# Nanobody substitutions on the β-strand face of a bacterial nuclease

The nanobody covers a surface of a bacterial nuclease built mostly from β-strands, where aromatic, polar and charged side chains lie beside an accessible stretch of backbone.

Target sequence: MTLKNTYIYNAFVHKVVDGDTFDVTIDLGFSVTSFQRIRLYGIDAYETSLRRGTTPEEKEKGLAAKHLLQERLEGKNVVLETIQDKQGKYGRYLANVYIDGESVADILTKHAFVKQ

Starting binder: QVQLQESGGGLVQAGGSLRLSCAASGRTDSINIMGWFRQAPGKEREFVTAIFLSNGYANYADSVKGRFTISRDNAKNTAYLQMNSLKPEDTAVYYCAGLRFGVVYSSSGYDYWGQGTQVTVSS

This is the structural model for those sequences.
Amino acid sequence: MTLKNTYIYNAFVHKVVDGDTFDVTIDLGFSVTSFQRIRLYGIDAYETSLRRGTTPEEKEKGLAAKHLLQERLEGKNVVLETIQDKQGKYGRYLANVYIDGESVADILTKHAFVKQ
Amino acid sequence: QVQLQESGGGLVQAGGSLRLSCAASGRTDSINIMGWFRQAPGKEREFVTAIFLSNGYANYADSVKGRFTISRDNAKNTAYLQMNSLKPEDTAVYYCAGLRFGVVYSSSGYDYWGQGTQVTVSS
Repeated sequence: MTLKNTYIYNAFVHKVVDGDTFDVTIDLGFSVTSFQRIRLYGIDAYETSLRRGTTPEEKEKGLAAKHLLQERLEGKNVVLETIQDKQGKYGRYLANVYIDGESVADILTKHAFVKQ
Repeated sequence: QVQLQESGGGLVQAGGSLRLSCAASGRTDSINIMGWFRQAPGKEREFVTAIFLSNGYANYADSVKGRFTISRDNAKNTAYLQMNSLKPEDTAVYYCAGLRFGVVYSSSGYDYWGQGTQVTVSS
């Protein structure tokens, strides 16, 4: 009998890189731990620097999103549900992310920290 | 490119101490974890310890817990390994390694390696 893969993992957040990207250690079982960069699936947070046409107002929103995620995620355990379970072209894995049962994407959306 | 250079190895009596350094140069902003591995003659290279550069968290192999301490100085791009209460079993070539992403405890996943420094613990 072959079980269906679920692609759901416990992980520990080491660093929030910006408003949709963070670095984690992922518990893969069998005493295997993997350090990876995660991008939140399905959202596009504001940039944290002035580049690619980012306005000062958009940068401020990006820094606020980064700060909120630092307060909520850094040093905390999260649940990852990876999308396609492969690294994207920027060297990051896409995932839905949950802290204490709450979707991180929803937290950002509630605070209007995502681009429409 | 990243270059890693170990220093501080040598000969020490059992019960003694040594402090190893690993200096990183080049494009060091891509390294997220600095680790130490060791290899005794006739044995496989084994994990000793690693430090997460962003927050200073560290992991240790069971055989060195309580005796070895890893630390880092991000301004100098340098990791340190303080080795106390050394035993003859600690005799090995010690390698510094840098990891971008991947499995933390496996040498096969590390991206950058130093040339190694010999540590010899005499009884």

Every structure and outcome here comes from computational prediction, and none is measured. Numbering is sequential along each chain and follows no antibody scheme. Each step alters the working design, meaning the best binder so far.

At the start, the binder's CDR1 loop rests on target Phe35, while CDR2 spans target Phe12, His14, Lys15, Thr25 and Phe35. CDR3 runs alongside a strand, with binder Gly102 and Val104 making backbone-to-backbone hydrogen bonds to target Phe35 and Thr33, respectively.

## Step 1: Phe101→Asp

Binder Phe101, in CDR3, lies against target Phe35, Gln36 and Arg37. With aspartate there, predicted binding is weaker, and Phe101 stays. The variant cannot be placed reliably. A negative charge near the arginine probably does not repay the loss of the ring.

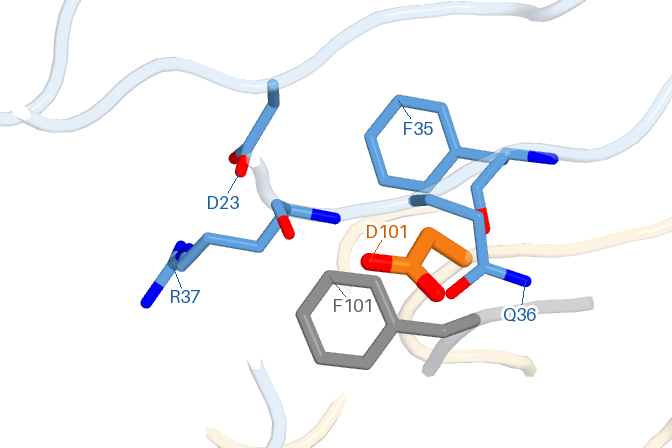
Phe101→Asp overlaid on the earlier pose, with the old side chain gray, the new one orange, and target Asp23, Phe35, Gln36 and Arg37 blue. Throughout, dashed lines are the polar contacts of just the one model drawn; a bond that most other predictions lack is treated as absent in the text.

## Step 2: Asn32→Asp, Phe52→Tyr, Gly102→Glu, Val104→Phe

Binder Asn32 (CDR1) touches target Phe35, and binder Phe52 (CDR2) meets target His14, Thr25 and Phe35. The other two positions supply the backbone hydrogen bonds. The set is predicted to weaken binding and is dropped. No dependable arrangement emerges, and no single substitution can be blamed.

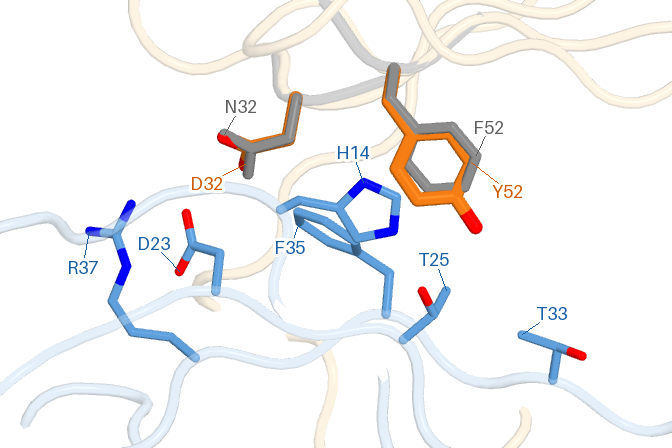
Phe52→Tyr and Asn32→Asp on the earlier pose, near target His14, Thr25 and Phe35.

## Step 3: Asn32→Met, Gly102→Ser, Val103→Gly, Tyr105→Trp

Binder Asn32 and Gly102 engage target Phe35. Further along CDR3, Val103 meets target Val32, and Tyr105 grazes target Ser31 and Thr33. Predicted binding is weaker, so the starting design stands. The docking is uncertain, and three changes in CDR3 may disturb its pairing with the strand.

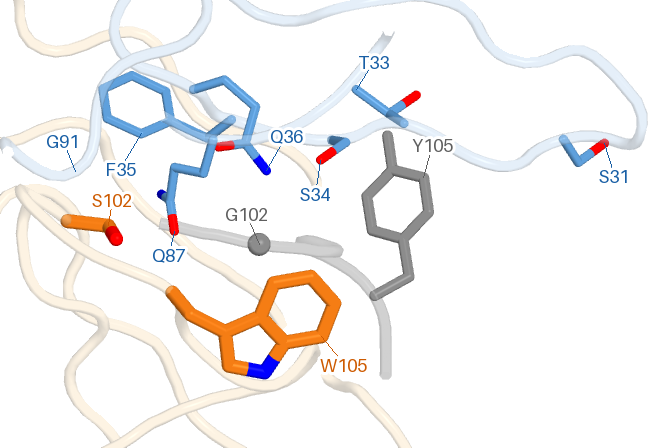
Tyr105→Trp and Gly102→Ser on the earlier pose, near target Ser31, Thr33 and Phe35.

## Step 4: Ile33→Pro

Binder Ile33, in CDR1, leans on target Phe35. Proline is predicted to strengthen binding and enters the working design. It keeps that contact, and binder Asn55 now settles against target His14. Proline may steady the loop while still offering the aromatic ring a nonpolar surface.

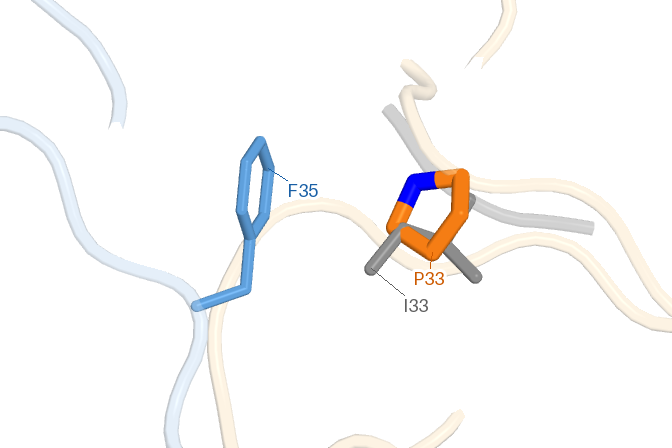
Ile33→Pro beside target Phe35.

## Step 5: Tyr57→Trp

In CDR2, binder Tyr57 now touches target Phe12 and His14. Predicted binding is weaker with tryptophan, and tyrosine is retained. The larger ring has the same partners, so the contacts do not explain the loss.

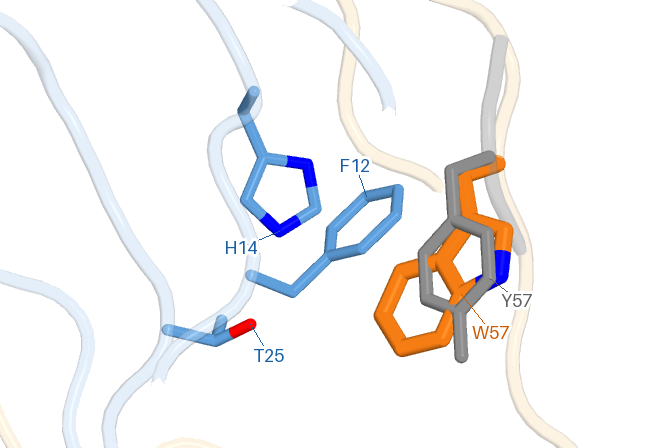
Tyr57→Trp with target Phe12, His14 and Thr25.

## Step 6: Pro33→Glu, Phe52→Gln, Phe101→His, Tyr105→Leu

Binder Pro33, Phe52 and Phe101 all touch target Phe35, while binder Tyr105 rests on target Thr33. Predicted binding is much weaker, and none of the four is kept. No trustworthy complex is modelled. Surrounding target Phe35 with more polar side chains plausibly costs hydrophobic packing, though the individual effects cannot be separated.

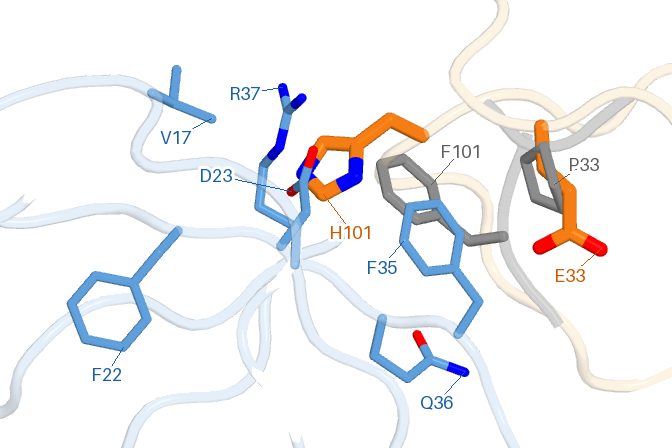
Phe101→His and Pro33→Glu on the earlier pose, near target Asp23, Phe35 and Arg37.

## Step 7: Asn55→Asp

Binder Asn55, in CDR2, lies against target His14 and hydrogen-bonds to its backbone. With aspartate, predicted binding is stronger, and the substitution is carried forward. Asp55 still touches the histidine and hydrogen-bonds to it, now apparently through the ring. A carboxylate of nearly the same shape may be a better partner for an imidazole.

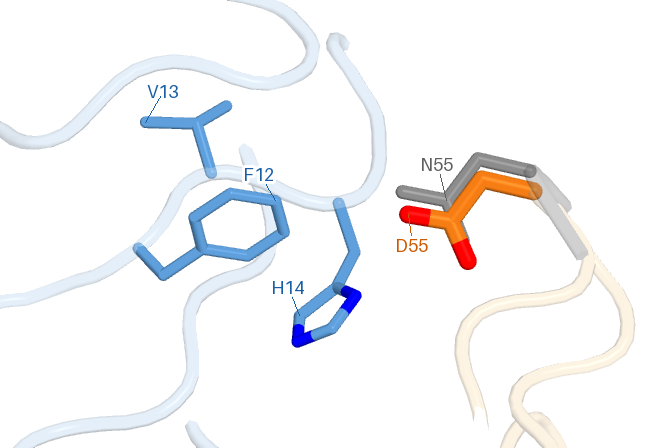
Asn55→Asp with target Phe12, Val13 and His14.

## Step 8: Ser54→Arg

Binder Ser54, also in CDR2, sits against target Lys15. Arginine is predicted to weaken binding greatly, so serine stays. Its contacts are uncertain, but a long, positive side chain beside a lysine could cause both crowding and repulsion.

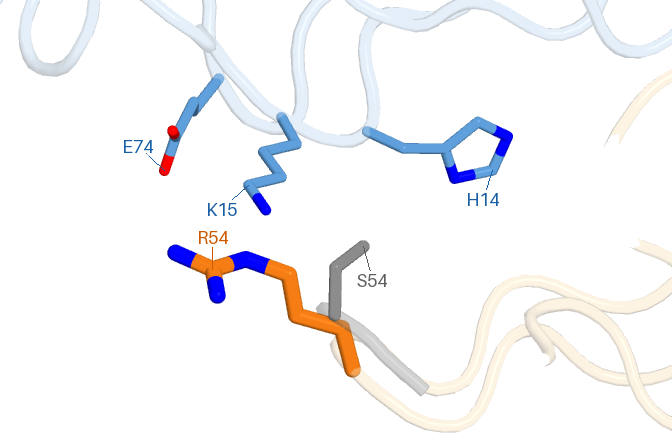
Ser54→Arg with target His14, Lys15 and Glu74.

## Step 9: Asn32→Tyr

Binder Asn32 borders target Phe35. Predicted binding is much weaker with tyrosine, which is discarded. The new ring still reaches the phenylalanine, so the contacts offer no explanation. Its bulk may suit this part of CDR1 poorly.

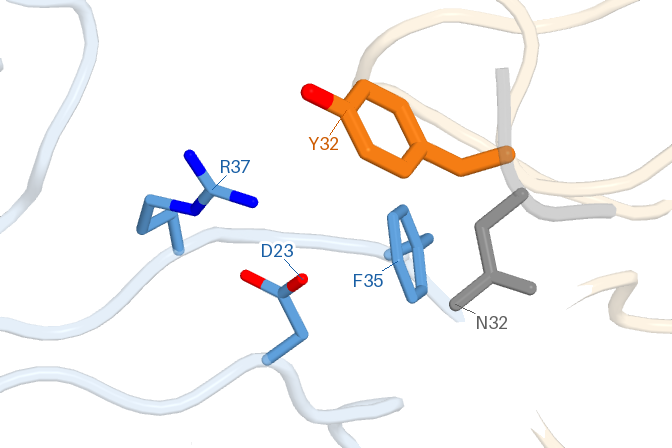
Asn32→Tyr with target Asp23, Phe35 and Arg37.

## Step 10: Phe101→Ser

The ring of binder Phe101 covers target Phe35, Gln36 and Arg37. Serine makes predicted binding far weaker and is not adopted. The binder has no reliable placement, probably because so small a side chain cannot replace that broad contact.

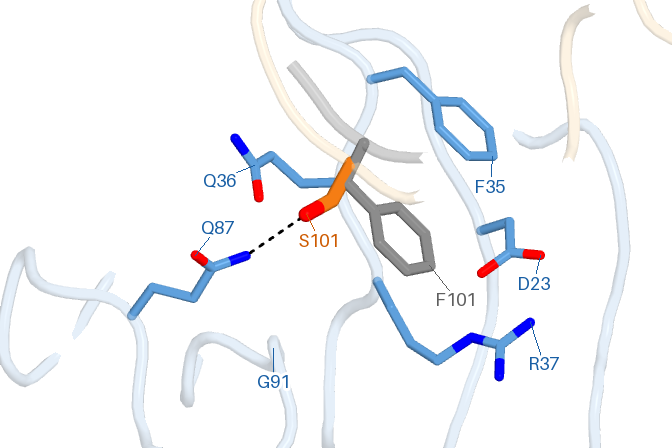
Phe101→Ser near target Phe35, Gln36 and Arg37.

## Step 11: Tyr105→Trp

Binder Tyr105 rests on target Thr33. On its own, tryptophan is predicted to weaken binding sharply, and the working design is unchanged. The bound geometry is unresolved. The wider double ring may not fit beside the strand.

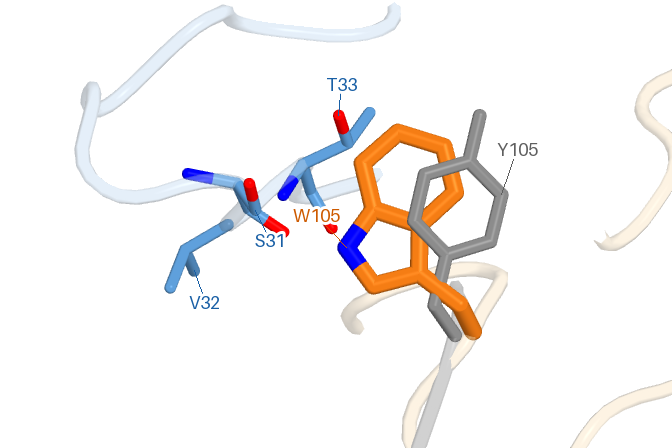
Tyr105→Trp on the earlier pose, with target Ser31, Val32 and Thr33.

## Step 12: Arg100→Asp

Binder Arg100, in CDR3, only brushes target Phe35. Reversing its charge leaves predicted binding about the same, and arginine remains. Asp100 makes no consistent target contact. Elsewhere, binder Phe101 gains contact with target Asp23, while binder Pro33 loses target Phe35. Charge at this peripheral position seems to matter little.

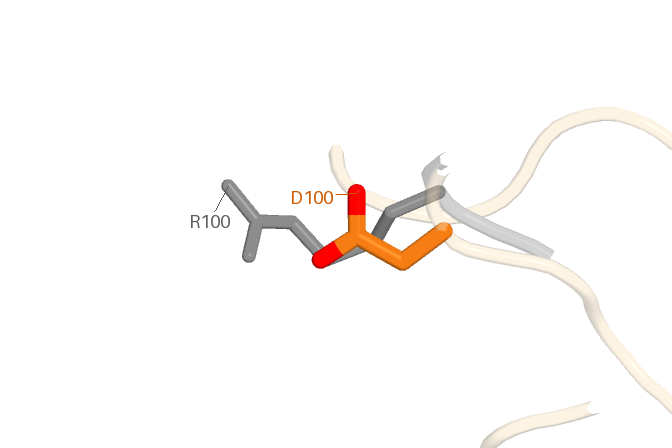
Arg100→Asp, with no target residue near enough to draw.

## Step 13: Asn32→Ile, Tyr57→Trp, Gly102→Asn, Tyr105→Thr

Binder Asn32 and Gly102 engage target Phe35, binder Tyr57 meets target Phe12 and His14, and binder Tyr105 touches target Thr33. Predicted binding is much weaker, and the combination is set aside. There is no dependable pose to inspect. A side chain at binder position 102 might hinder backbone pairing, but this step does not isolate it.

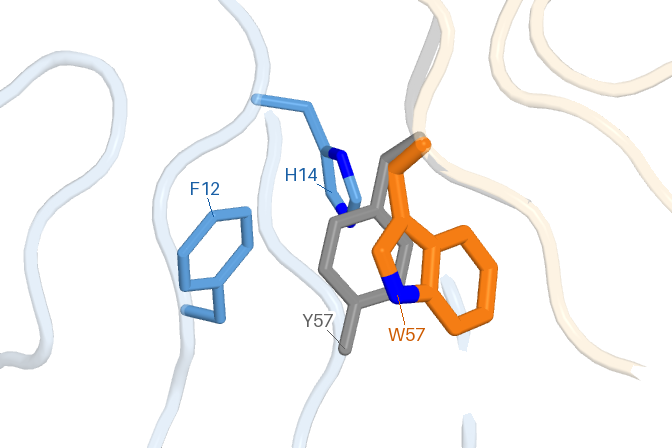
Tyr57→Trp on the earlier pose, with target Phe12 and His14.

## Step 14: Phe101→Leu

Binder Phe101 spans target Phe35, Gln36 and Arg37. Leucine is predicted to weaken binding and is not kept. It holds the first two contacts but loses the arginine. This suggests that the reach and flat face of a ring matter beyond hydrophobicity alone.

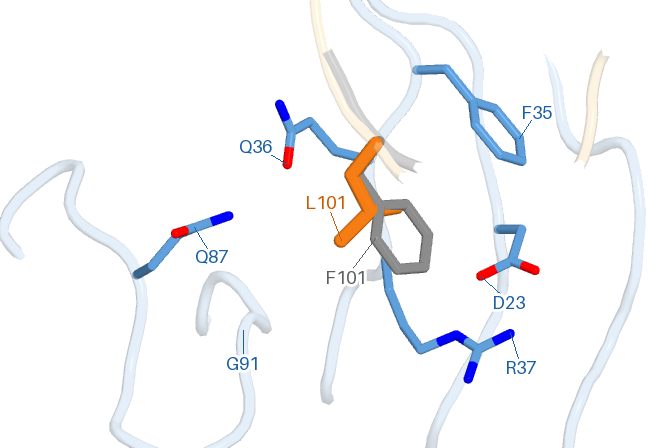
Phe101→Leu near target Phe35, Gln36 and Arg37.

## Step 15: Asn32→Met

Methionine replaces the short amide of binder Asn32 next to target Phe35. Predicted binding is weaker, so asparagine stays. Met32 keeps the local contact, but binder Tyr57 loses target Phe12. As with tyrosine here, extra size may be the problem, perhaps shifting how the binder sits.

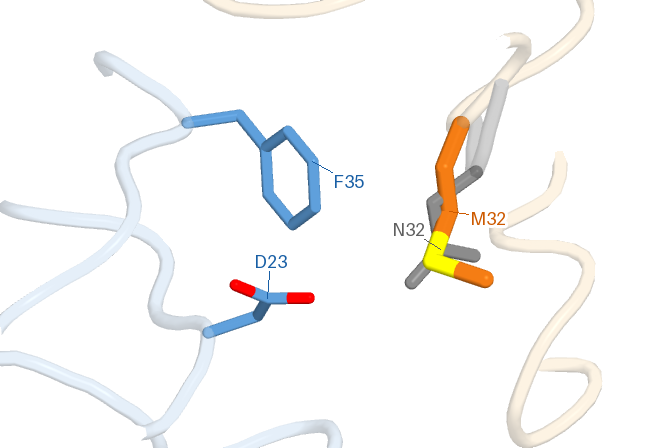
Asn32→Met with target Asp23 and Phe35.

## Step 16: Phe52→Val, Tyr57→Trp, Phe101→Tyr, Tyr105→Gly

In CDR2, Phe52 touches target His14, Thr25 and Phe35, while Tyr57 meets target Phe12 and His14. In CDR3, Phe101 covers target Phe35 through Arg37, while Tyr105 rests on target Thr33. Together the substitutions are predicted to strengthen binding, and all four join the working design.

Binder Val52 gives up target Thr25 and binder Trp57 picks it up, each keeping its other partners. Binder Tyr101 preserves the ring contacts and adds a hydrogen bond to target Arg37, while binder Gly105 has no lasting contact. Since Trp57 alone is unfavorable in step 5, the smaller Val52 may make room for it. The new hydrogen bond could also help, but the gain can only be assigned to the set.

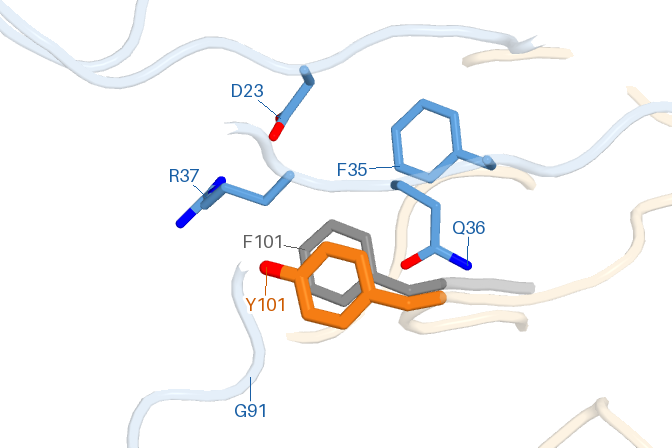
Phe101→Tyr near target Phe35, Gln36 and Arg37.

## Step 17: Val104→Ile

Binder Val104 lies against target Thr33 and pairs with its backbone. Predicted binding is essentially unchanged with isoleucine, and valine is retained. Ile104 keeps the hydrogen bond while its packing moves to target Phe35. Both β-branched residues seem to support the strand pairing.

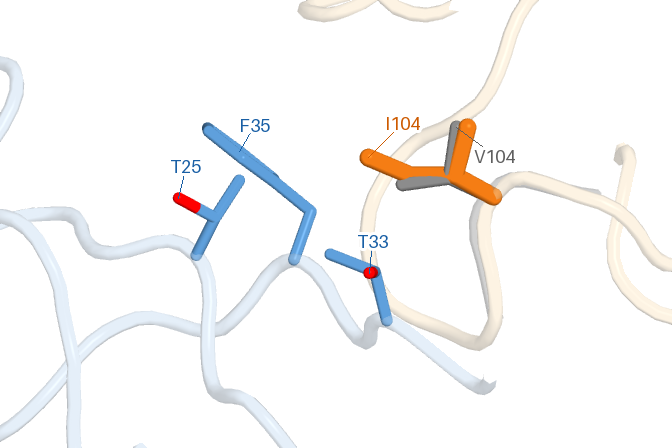
Val104→Ile with target Thr25, Thr33 and Phe35.

## Step 18: Pro33→Thr, Val52→Pro, Asn59→Ile, Val103→Pro

Binder Pro33 and Val52 touch target Phe35, with Val52 also meeting target His14. Binder Asn59 (CDR2) skims target Thr33, and binder Val103 contacts target Val32. Predicted binding is far weaker, and the set is dropped. No reliable binding mode appears. Proline lacks a backbone NH and often distorts strands, so the two new ones are plausible but unproven causes.

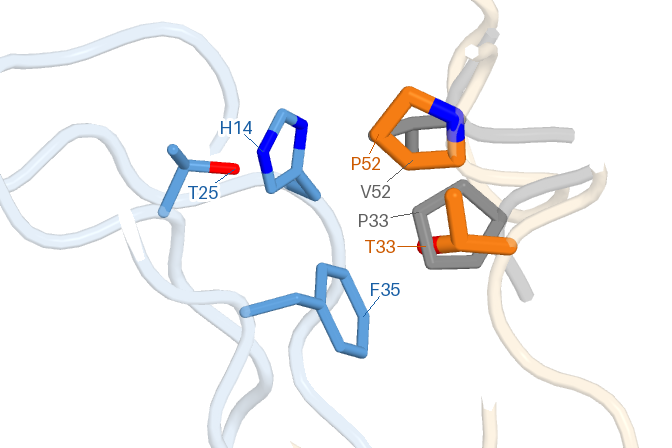
Val52→Pro and Pro33→Thr with target His14, Thr25 and Phe35.

## The resulting design

The best design is the one from step 16, carrying Ile33→Pro, Phe52→Val, Asn55→Asp, Tyr57→Trp, Phe101→Tyr and Tyr105→Gly. Its predicted binding is much stronger than that of the starting binder, and its interface is modelled with moderate confidence.

Final binder: QVQLQESGGGLVQAGGSLRLSCAASGRTDSINPMGWFRQAPGKEREFVTAIVLSDGWANYADSVKGRFTISRDNAKNTAYLQMNSLKPEDTAVYYCAGLRYGVVGSSSGYDYWGQGTQVTVSS

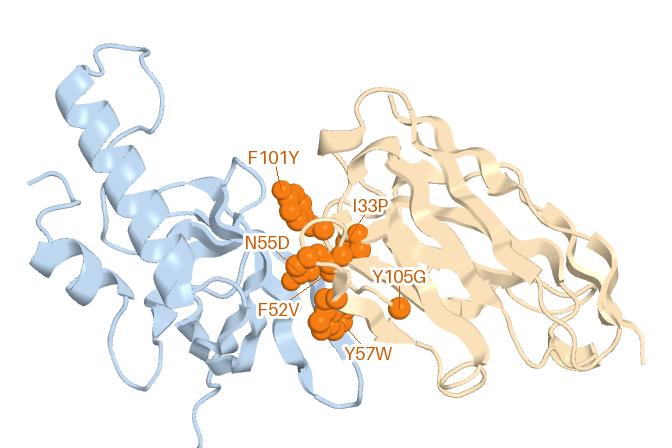
The whole final complex, with the target pale blue, the binder pale orange, and side chains that differ from the start as orange spheres.

## What this target wants from a binder

The predictions favor an interface centred on target Phe35, bordered by compact binder residues: Asn32, Pro33 and Val52. At binder position 101 they favor a phenylalanine or tyrosine ring that reaches target Arg37. CDR3 pairs with the target backbone through Gly102 and a valine or isoleucine at 104, with Val103 against target Val32.

Around target His14 and Lys15, the favored binder residues are aspartate at 55, serine at 54 and an aromatic at 57. Tryptophan at 57 is favored only in the company of Val52, Tyr101 and Gly105.

In the binder, the predictions argue against small or aliphatic residues at 101, larger ones at 32, arginine at 54 and tryptophan at 105. Replacing Gly102 or Val103 also looks risky, although that evidence comes only from combined substitutions.